User: The target is the PucR C-terminal helix-turn-helix domain-containing protein from Fusobacterium.

Target sequence: MDLELLFLNLKKNAIENFKNKVLENISEKDFEEFSNILSVYEEENGSVIHAAEKLFMHKNTLQYKLNKIKRLSGYDPRNLKDFTILSLAFKLKNLE

Starting nanobody, numbered sequentially: EVQLVESGGGLVQAGGSLRLSCVASGIISSLAYLAWYRQPPGNERDWVATIRIRGTTYADSVKGRFTVSRDNAKNTLYLQMNSLEPEDTATYYCWDQKRVIWGQGTLVTVSS

Computed backbone of the complex, before any changes:
């Protein structure tokens, strides 16, 4: 589904509240890094090994960064339901 | 098929300037999220700057010294680096987040 179609009927303040719930403790630097991590993790179908190779980092470093996303956002990227929430929040901020 | 090719790296003295280029081969439709990363010797790749639809964001360590620009006619992303310091020594990579591809890198060495 195109995210633009999803947003046709959403209230602006509900969108902002959702984004803030997920992203409020994430700095701009971390947002840029986490955005790239989440994109590659999705592209590699949740494979930490393959995503780490694509990101040119050790798998242990990627696991640490995934744990950091969980700690700062409250959502674990390795859990499918939580990843969906993270992905949506990050995509919404990227549209700004 | 899209490839990213960086160029413009080299040896420069502290306080100097360099301009890096990242040329995208193939068809680049607009609005790709392009970024610069750098990898200092023996370290992980660090984010430097990202150009997005609504503007450019920079890492705190490079704000005010580095500027990203784009020439869409040439399919080229630029990184202007001013006031270079030895800690800026790294291999600099172009990154396309949407296509999930890296360039080959260009080495920048800043001597004191």
């Amino acid at each position: 589904m195109d995210l633009e179609l999803l947003f046709l009927n959403l209230k602006k303040n509900a969108i902002e509240n959702f984004k803030n719930k997920v992203l409020e403790n994430i700095s701009e630097k971390d947002f840029e890094e986490f955005s790239n991590i989440l994109s590659v993790y999705e592209e590699e179908n949740g494979s930490v090994i393959h995503a780490a190779e694509k990101l040119f980092m050790h798998k242990n470093t990627l696991q640490y960064k995934l744990n950091k996303i969980k700690r700062l956002s409250g959502y674990d990227p390795r859990n499918l339901k939580d990843f969906t929430i993270l992905s949506l929040a990050f995509k919404l901020k990227n549209l700004e | 098929e899209v490839q990213l090719v960086e160029s413009g790296g080299g040896l420069v003295q502290a306080g100097g300037s360099l301009r890096l280029s990242c040329v995208a081969s193939g068809i680049i439709s607009s609005l790709a999220y392009l970024a610069w990363y750098r990898q200092p010797p023996g370290n992980e790749r660090d984010w430097v700057a990202t150009i997005r639809i609504r503007g450019t964001t920079y890492a705190d360590s490079v704000k005010g010294r580095f500027t990203v620009s784009r020439d869409n006619a040439k399919n080229t992303l630029y990184l202007q680096m001013n006031s270079l310091e030895p800690e800026d020594t790294a291999t600099y990579y172009c990154w396309d987040q949407k296509r999930v591809i890296w360039g080959q890198g260009t080495l920048v060495t800043v001597s004191s």

All structures and effects on binding here are computed predictions, not measurements.

Should the binder swaps Tyr33 to Glu, Thr50 to Glu and Thr57 to Pro go into affinity maturation?

Reply: No; they are predicted to undermine binding. Neither this mutant nor the starting design, our reference, is placed reliably on the target, so contacts cannot explain why.

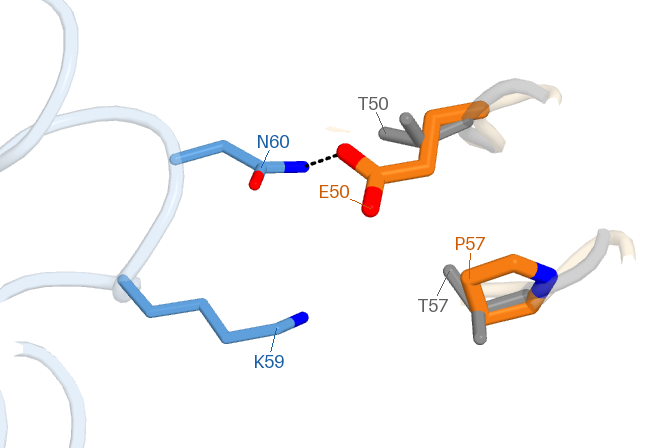
Thr50 to Glu and Thr57 to Pro near target Lys59 and Asn60, with the old binder overlaid on the new pose (old side chains gray, new orange, target blue). Throughout, dashed lines are the polar contacts of just the one model drawn; the text follows the consensus of the predictions, so the two can differ.

User: Does the mutant with Thr50 to Asn, Arg54 to Asn and Val100 to Lys bind less or more avidly?

Reply: Less avidly, by prediction. These CDR2 and CDR3 swaps still leave the binding mode uncertain.

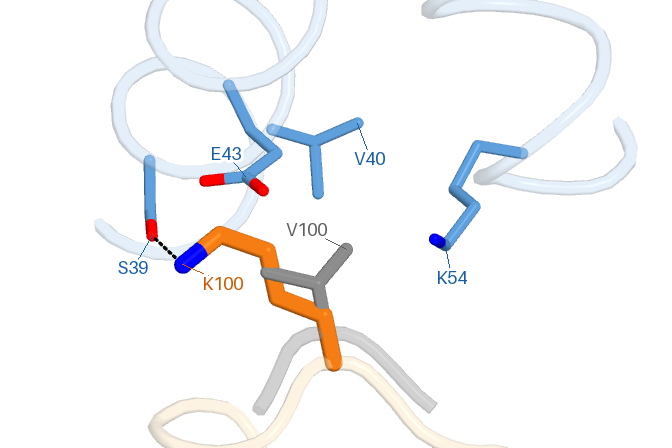
Val100 to Lys near target Ser39, Val40, Glu43 and Lys54.

User: Is affinity gained or lost with Thr50 to Phe, Arg52 to Lys and Arg54 to Gly?

Reply: Predicted affinity falls. This altered CDR2 also gives no dependable complex to interpret, and the start remains the reference.

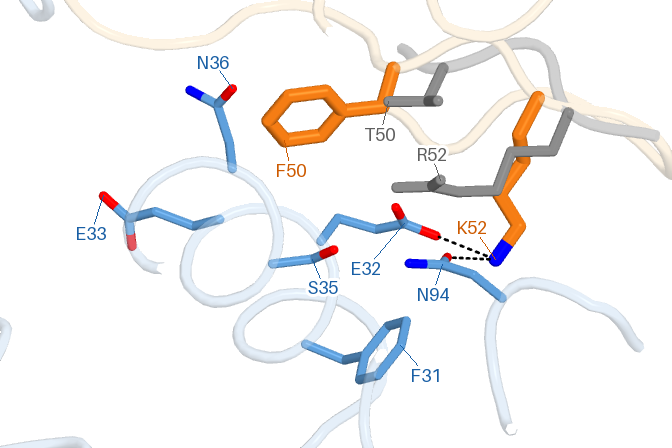
Arg52 to Lys and Thr50 to Phe near target Phe31, Glu32 and Asn94.

User: Evaluate Ala32 to Lys, Tyr58 to Asp and Gln97 to Asn.

Reply: This mutant is expected to far outperform the reference, and replaces it. The nanobody now docks convincingly, with Asn97 in CDR3 hydrogen-bonding to target Ser39. The shorter amide may suit that helix, but binder Lys32 and Asp58 could also contribute despite making no consistent contact.

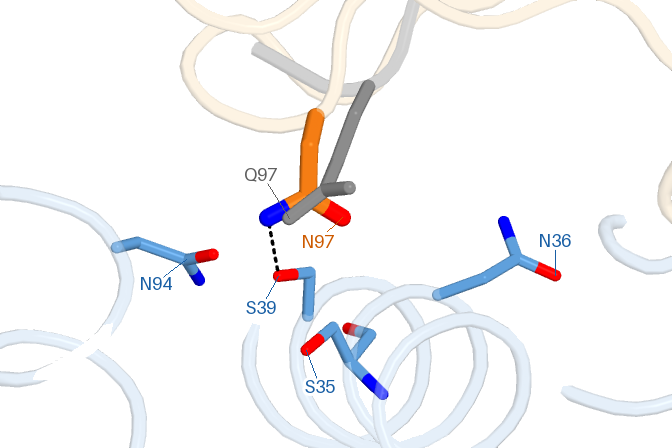
Gln97 to Asn near target Ser35, Asn36 and Ser39.

User: Should Tyr33 to Leu, Asn97 to His and Lys98 to Asp go forward?

Reply: Yes; they boost predicted binding and join the reference. In CDR1, Leu33 still rests against target Asn94, but lacks tyrosine's hydrogen bond to that backbone and its contact with target Leu95. Binder His97 hydrogen-bonds to target Ser35 and lies against Ser39, while binder position 98 stays unengaged. These contacts do not clearly explain the gain.

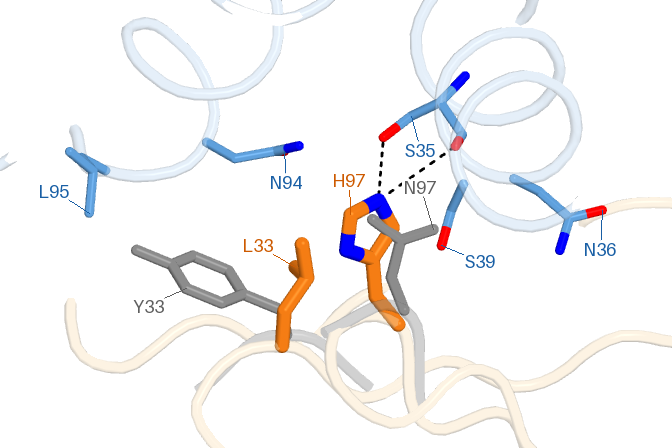
Asn97 to His and Tyr33 to Leu near target Ser35, Ser39, Asn94 and Leu95.

User: Is binding less or more avid with Leu33 to Tyr, Asp58 to Tyr and His97 to Gln?

Reply: Far less avid, as modelled. Tyr33 adds hydrogen bonds to the target backbone at Asn94 and Leu95, but Gln97 loses histidine's bond to target Ser35 and its contact with Ser39. Tyr58 gives up a faint contact with target Glu28, and binder Trp102 leaves target Asn36.

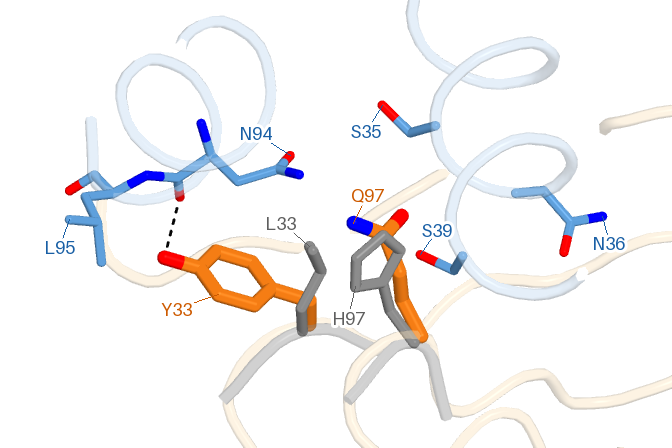
His97 to Gln and Leu33 to Tyr near target Ser35, Ser39, Asn94 and Leu95.

User: Tell me whether Arg54 to Ala, Thr57 to Trp and Asp58 to Lys raise or lower affinity.

Reply: They lower computed affinity sharply. Arg54 hydrogen-bonds to the target's C-terminal backbone at Leu95 and Glu96, whereas alanine only grazes Glu96. Trp57 bonds to target Glu28 instead of Glu32. Removing arginine's long, hydrogen-donating side chain may cost the binder an anchor.

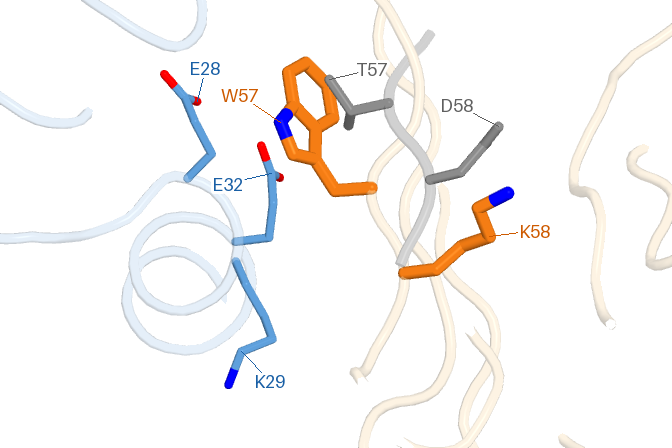
Thr57 to Trp and Asp58 to Lys near target Glu28, Lys29 and Glu32.

User: How does the mutant with Thr50 to Asn, Arg52 to Ser and Arg54 to Glu compare?

Reply: It is predicted to fall far below the reference, with no reliable placement. In the reference, Thr50 hydrogen-bonds to target Glu32, Arg52 forms a salt bridge with it, and Arg54 holds the target's tail. Removing two positive charges and adding a negative one probably suits this acidic surface poorly.

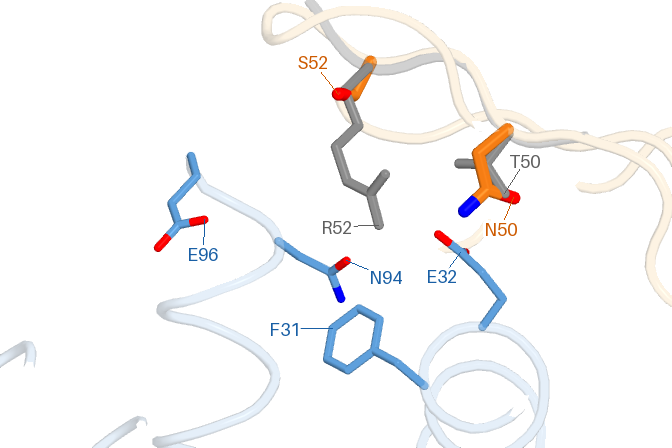
Arg52 to Ser and Thr50 to Asn, overlaid on the reference pose, near target Glu32, Asn94 and Glu96.

User: Should Thr50 to Lys, Arg52 to Ser and Arg54 to Thr be kept?

Reply: No; they greatly undermine modelled binding. Lys50 gains a salt bridge with target Glu32, but Ser52 loses arginine's links to target Glu32 and Asn94. Thr54 keeps the backbone bond to target Glu96 but not Leu95. A nearby positive charge apparently cannot replace both arginines.

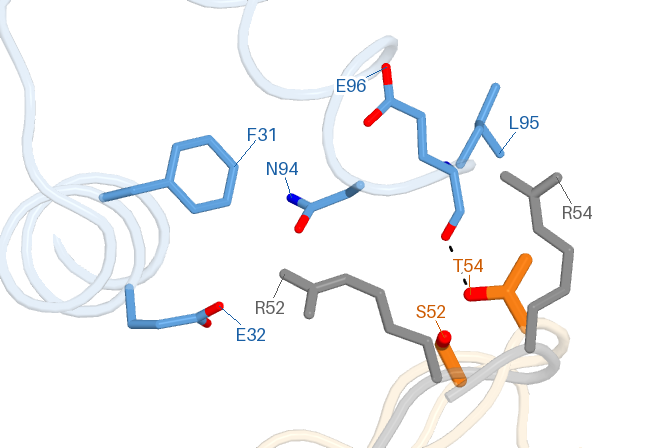
Arg54 to Thr and Arg52 to Ser near target Glu32, Asn94, Leu95 and Glu96.

User: With Leu33 to Ala, Ile53 to Arg and His97 to Asn, does the nanobody bind less or more avidly?

Reply: More avidly, by prediction, making this the new reference. Asn97 hydrogen-bonds to target Ser39 instead of Ser35, Ala33 lets go of target Asn94, and binder position 53 still has no stable partner. In the framework, Tyr37 switches its hydrogen bond from the target's Glu32 backbone to Asn36, and Glu44 engages target His58. Smaller side chains may let the binder settle differently, though no swap is isolated.

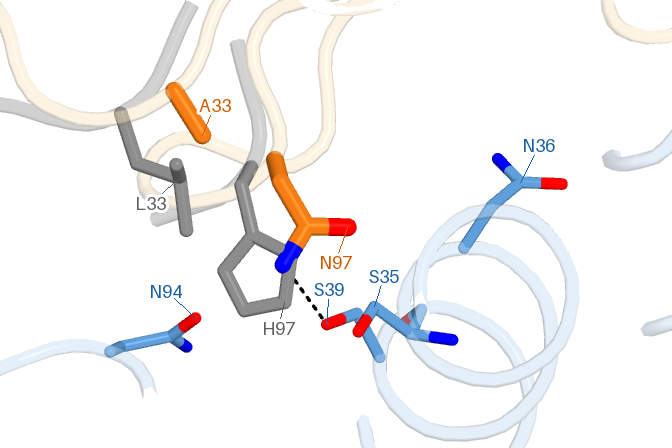
His97 to Asn and Leu33 to Ala near target Ser35, Ser39 and Asn94.

User: Does the mutant with Thr50 to Lys, Arg52 to Met and Thr57 to Ile gain or lose affinity?

Reply: It loses much of its predicted affinity. Arg52 lies against target Phe31, pairs with Glu32 and hydrogen-bonds to Asn94, while neutral methionine only brushes Glu32. Ile57 also loses contact with that glutamate. Once again, a salt bridge from binder Lys50 appears insufficient.

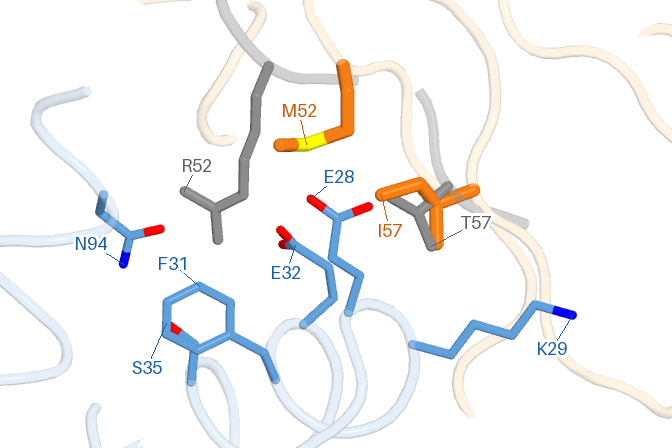
Thr57 to Ile and Arg52 to Met near target Glu28, Phe31, Glu32 and Asn94.

User: Evaluate Ala33 to Val, Arg53 to Ile and Asp98 to Glu.

Reply: The mutant is expected to underperform the reference. Val33 reaches target Asn94, while binder positions 53 and 98 remain unengaged. Framework Tyr37 and Arg45 lose their hydrogen bonds to target Asn36 and Phe56, suggesting a less favorable seating.

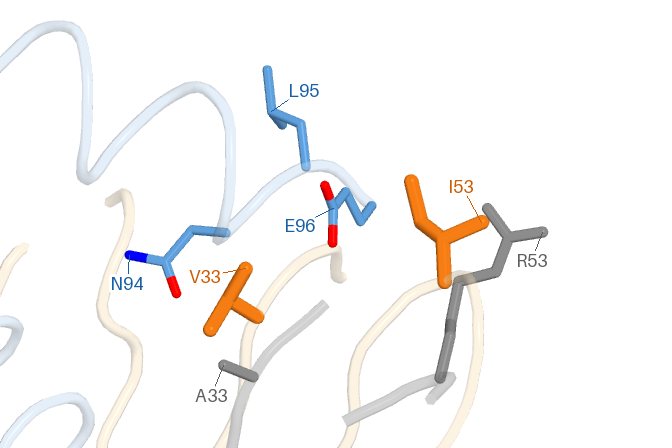
Ala33 to Val and Arg53 to Ile near target Asn94, Leu95 and Glu96.

User: Should Lys32 to Leu, Asp58 to Ala and Trp95 to Arg enter affinity maturation?

Reply: No; predicted binding drops steeply, and docking becomes uncertain. In the reference, Lys32 pairs with target Glu4, and Trp95 in CDR3 covers target Asn36 and Val40. Leucine cannot form that salt bridge, and arginine is probably a poor substitute for the broad aromatic ring.

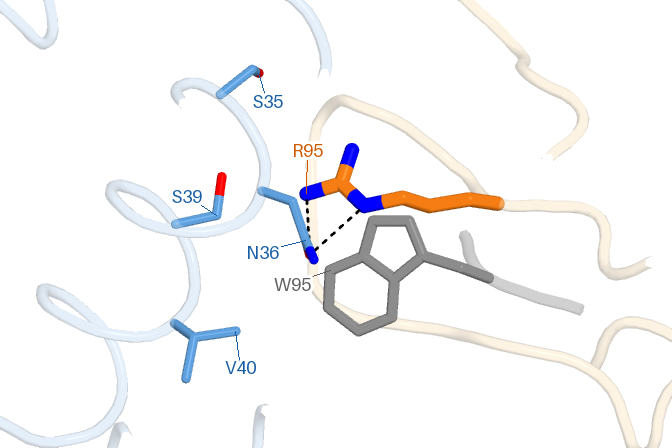
Trp95 to Arg near target Asn36, Ser39 and Val40.

User: Do Arg54 to Asp, Asp58 to Asn and Asn97 to Arg make binding less or more avid?

Reply: Far less avid, as computed. In this reference, Arg54 forms salt bridges with target Glu28 and Glu32; aspartate loses both and may be repelled. Arg97 bonds to target Glu32, Ser35 and Asn36 but gives up Ser39, so extra contacts at one position need not improve the whole.

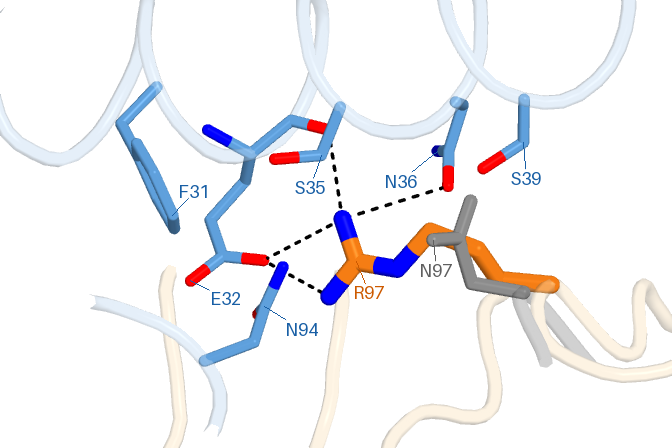
Asn97 to Arg near target Glu32, Ser35, Asn36 and Ser39.

User: Is affinity gained or lost with Lys32 to Arg, Arg54 to Phe and Asp58 to Tyr?

Reply: Modelled affinity falls. Arg32 keeps lysine's charge but loses its salt bridge to target Glu4. Phe54 rests on target Glu96, which probably cannot make up for arginine's pairing with target Glu28 and Glu32.

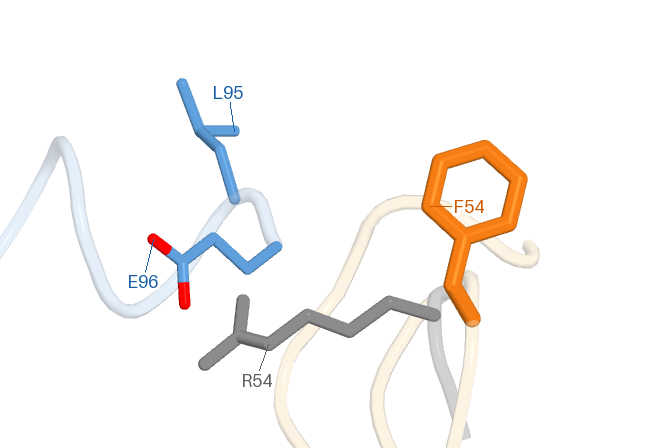
Arg54 to Phe near target Leu95 and Glu96, with the old binder overlaid on the new pose.

User: Compare Ser29 to Asn, Asp58 to Tyr and Asn97 to His with the reference.

Reply: This mutant is predicted to do far worse. His97 keeps the hydrogen bond to target Ser39 and adds others to Ser35 and Asn94, while binder Asn29 and Tyr58 make no lasting contact. However, binder Lys32 and Arg45 lose their bonds to target Glu4 and Phe56.

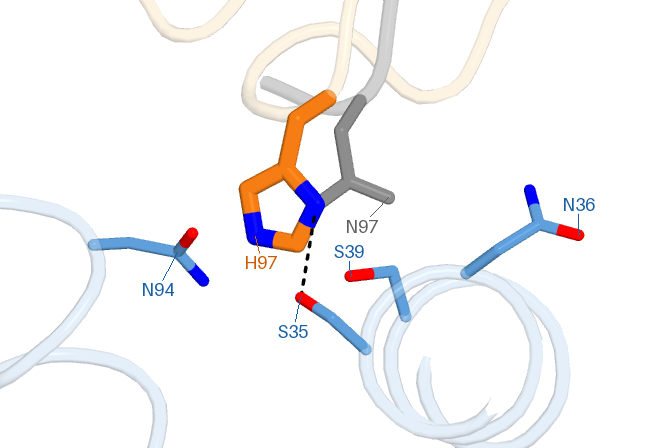
Asn97 to His near target Ser35, Ser39 and Asn94.

User: Should Ser29 to Asn, Leu34 to Met and Asn97 to His go forward?

Reply: No; they strongly undermine expected binding. Neither CDR1 position engages the target before or after. His97 makes the same extra bonds, while framework Tyr37 and Glu44 lose theirs to target Asn36 and His58. Histidine appears in an earlier improvement, so its effect may depend on its surroundings, or the accompanying swaps may be responsible.

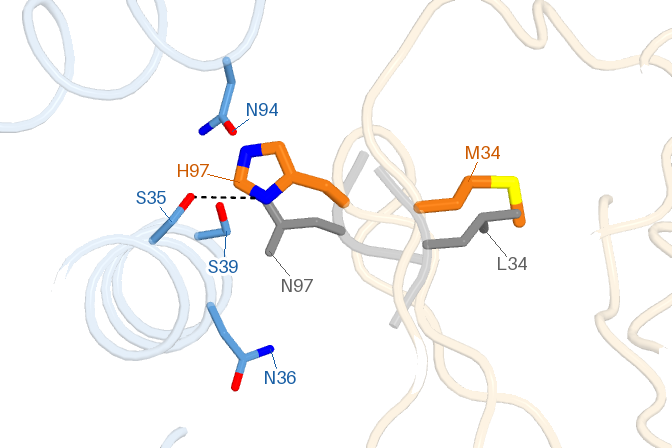
Asn97 to His and Leu34 to Met, shown with target Ser35, Ser39 and Asn94.

User: Does the mutant with Arg52 to Thr, Arg54 to Gln and Trp95 to Leu bind less or more avidly?

Reply: Far less avidly, by prediction, and without a trustworthy pose. It removes both arginines that pair with target Glu32 and shrinks the side chain covering target Asn36 and Val40, probably weakening two anchors at once.

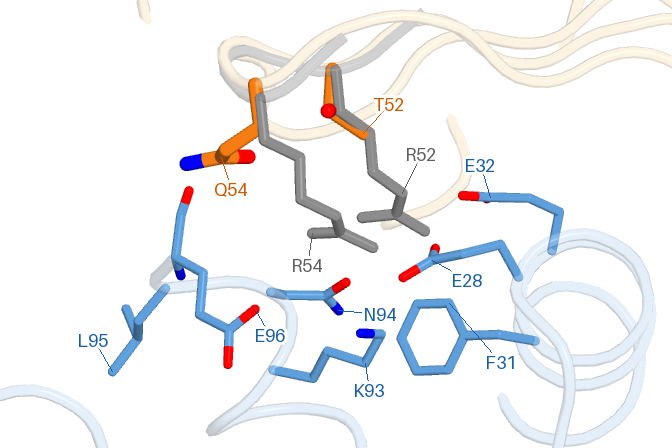
Arg54 to Gln and Arg52 to Thr, overlaid on the reference pose, near target Glu28, Glu32 and Asn94.

User: Which design is best overall, and what does this target want?

Reply: The best carries Ala32 to Lys, Tyr33 to Ala, Ile53 to Arg, Tyr58 to Asp, Gln97 to Asn and Lys98 to Asp. It has a confidently modelled interface and is predicted to bind far better than the start.

Final sequence: EVQLVESGGGLVQAGGSLRLSCVASGIISSLKALAWYRQPPGNERDWVATIRRRGTTDADSVKGRFTVSRDNAKNTLYLQMNSLEPEDTATYYCWDNDRVIWGQGTLVTVSS

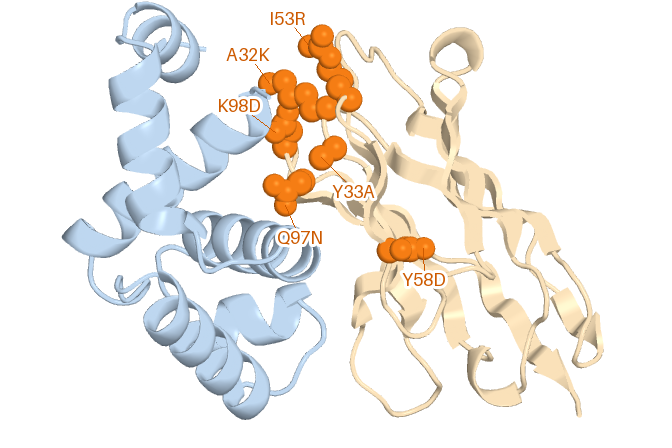
The final complex, with the target pale blue, the binder pale orange and side chains that differ from the start as orange spheres.

The predictions favor a positive CDR2, with Arg52 and Arg54 facing the target's acidic Glu28 and Glu32, flanked by small, polar Thr50 and Thr57. In CDR3 they favor aromatic Trp95 over target Asn36 and Val40, and compact Asn97 bonding to target Ser39. In CDR1 they favor a small Ala33, and Lys32 paired with target Glu4. The framework also carries the interface, with Tyr37 and Trp47 against the target helix, and Glu44, Arg45 and Trp102 along the target loop from Phe56 to His58.

Because swaps come in groups, these individual preferences are inferences. The predictions discourage replacing binder Arg52, Arg54 or Trp95, putting acids at binder positions 50 or 54, and gaining local contacts at the framework's expense. They also favor keeping binder Asp58: every mutant that replaces it fares worse, although its faint contacts do not explain why.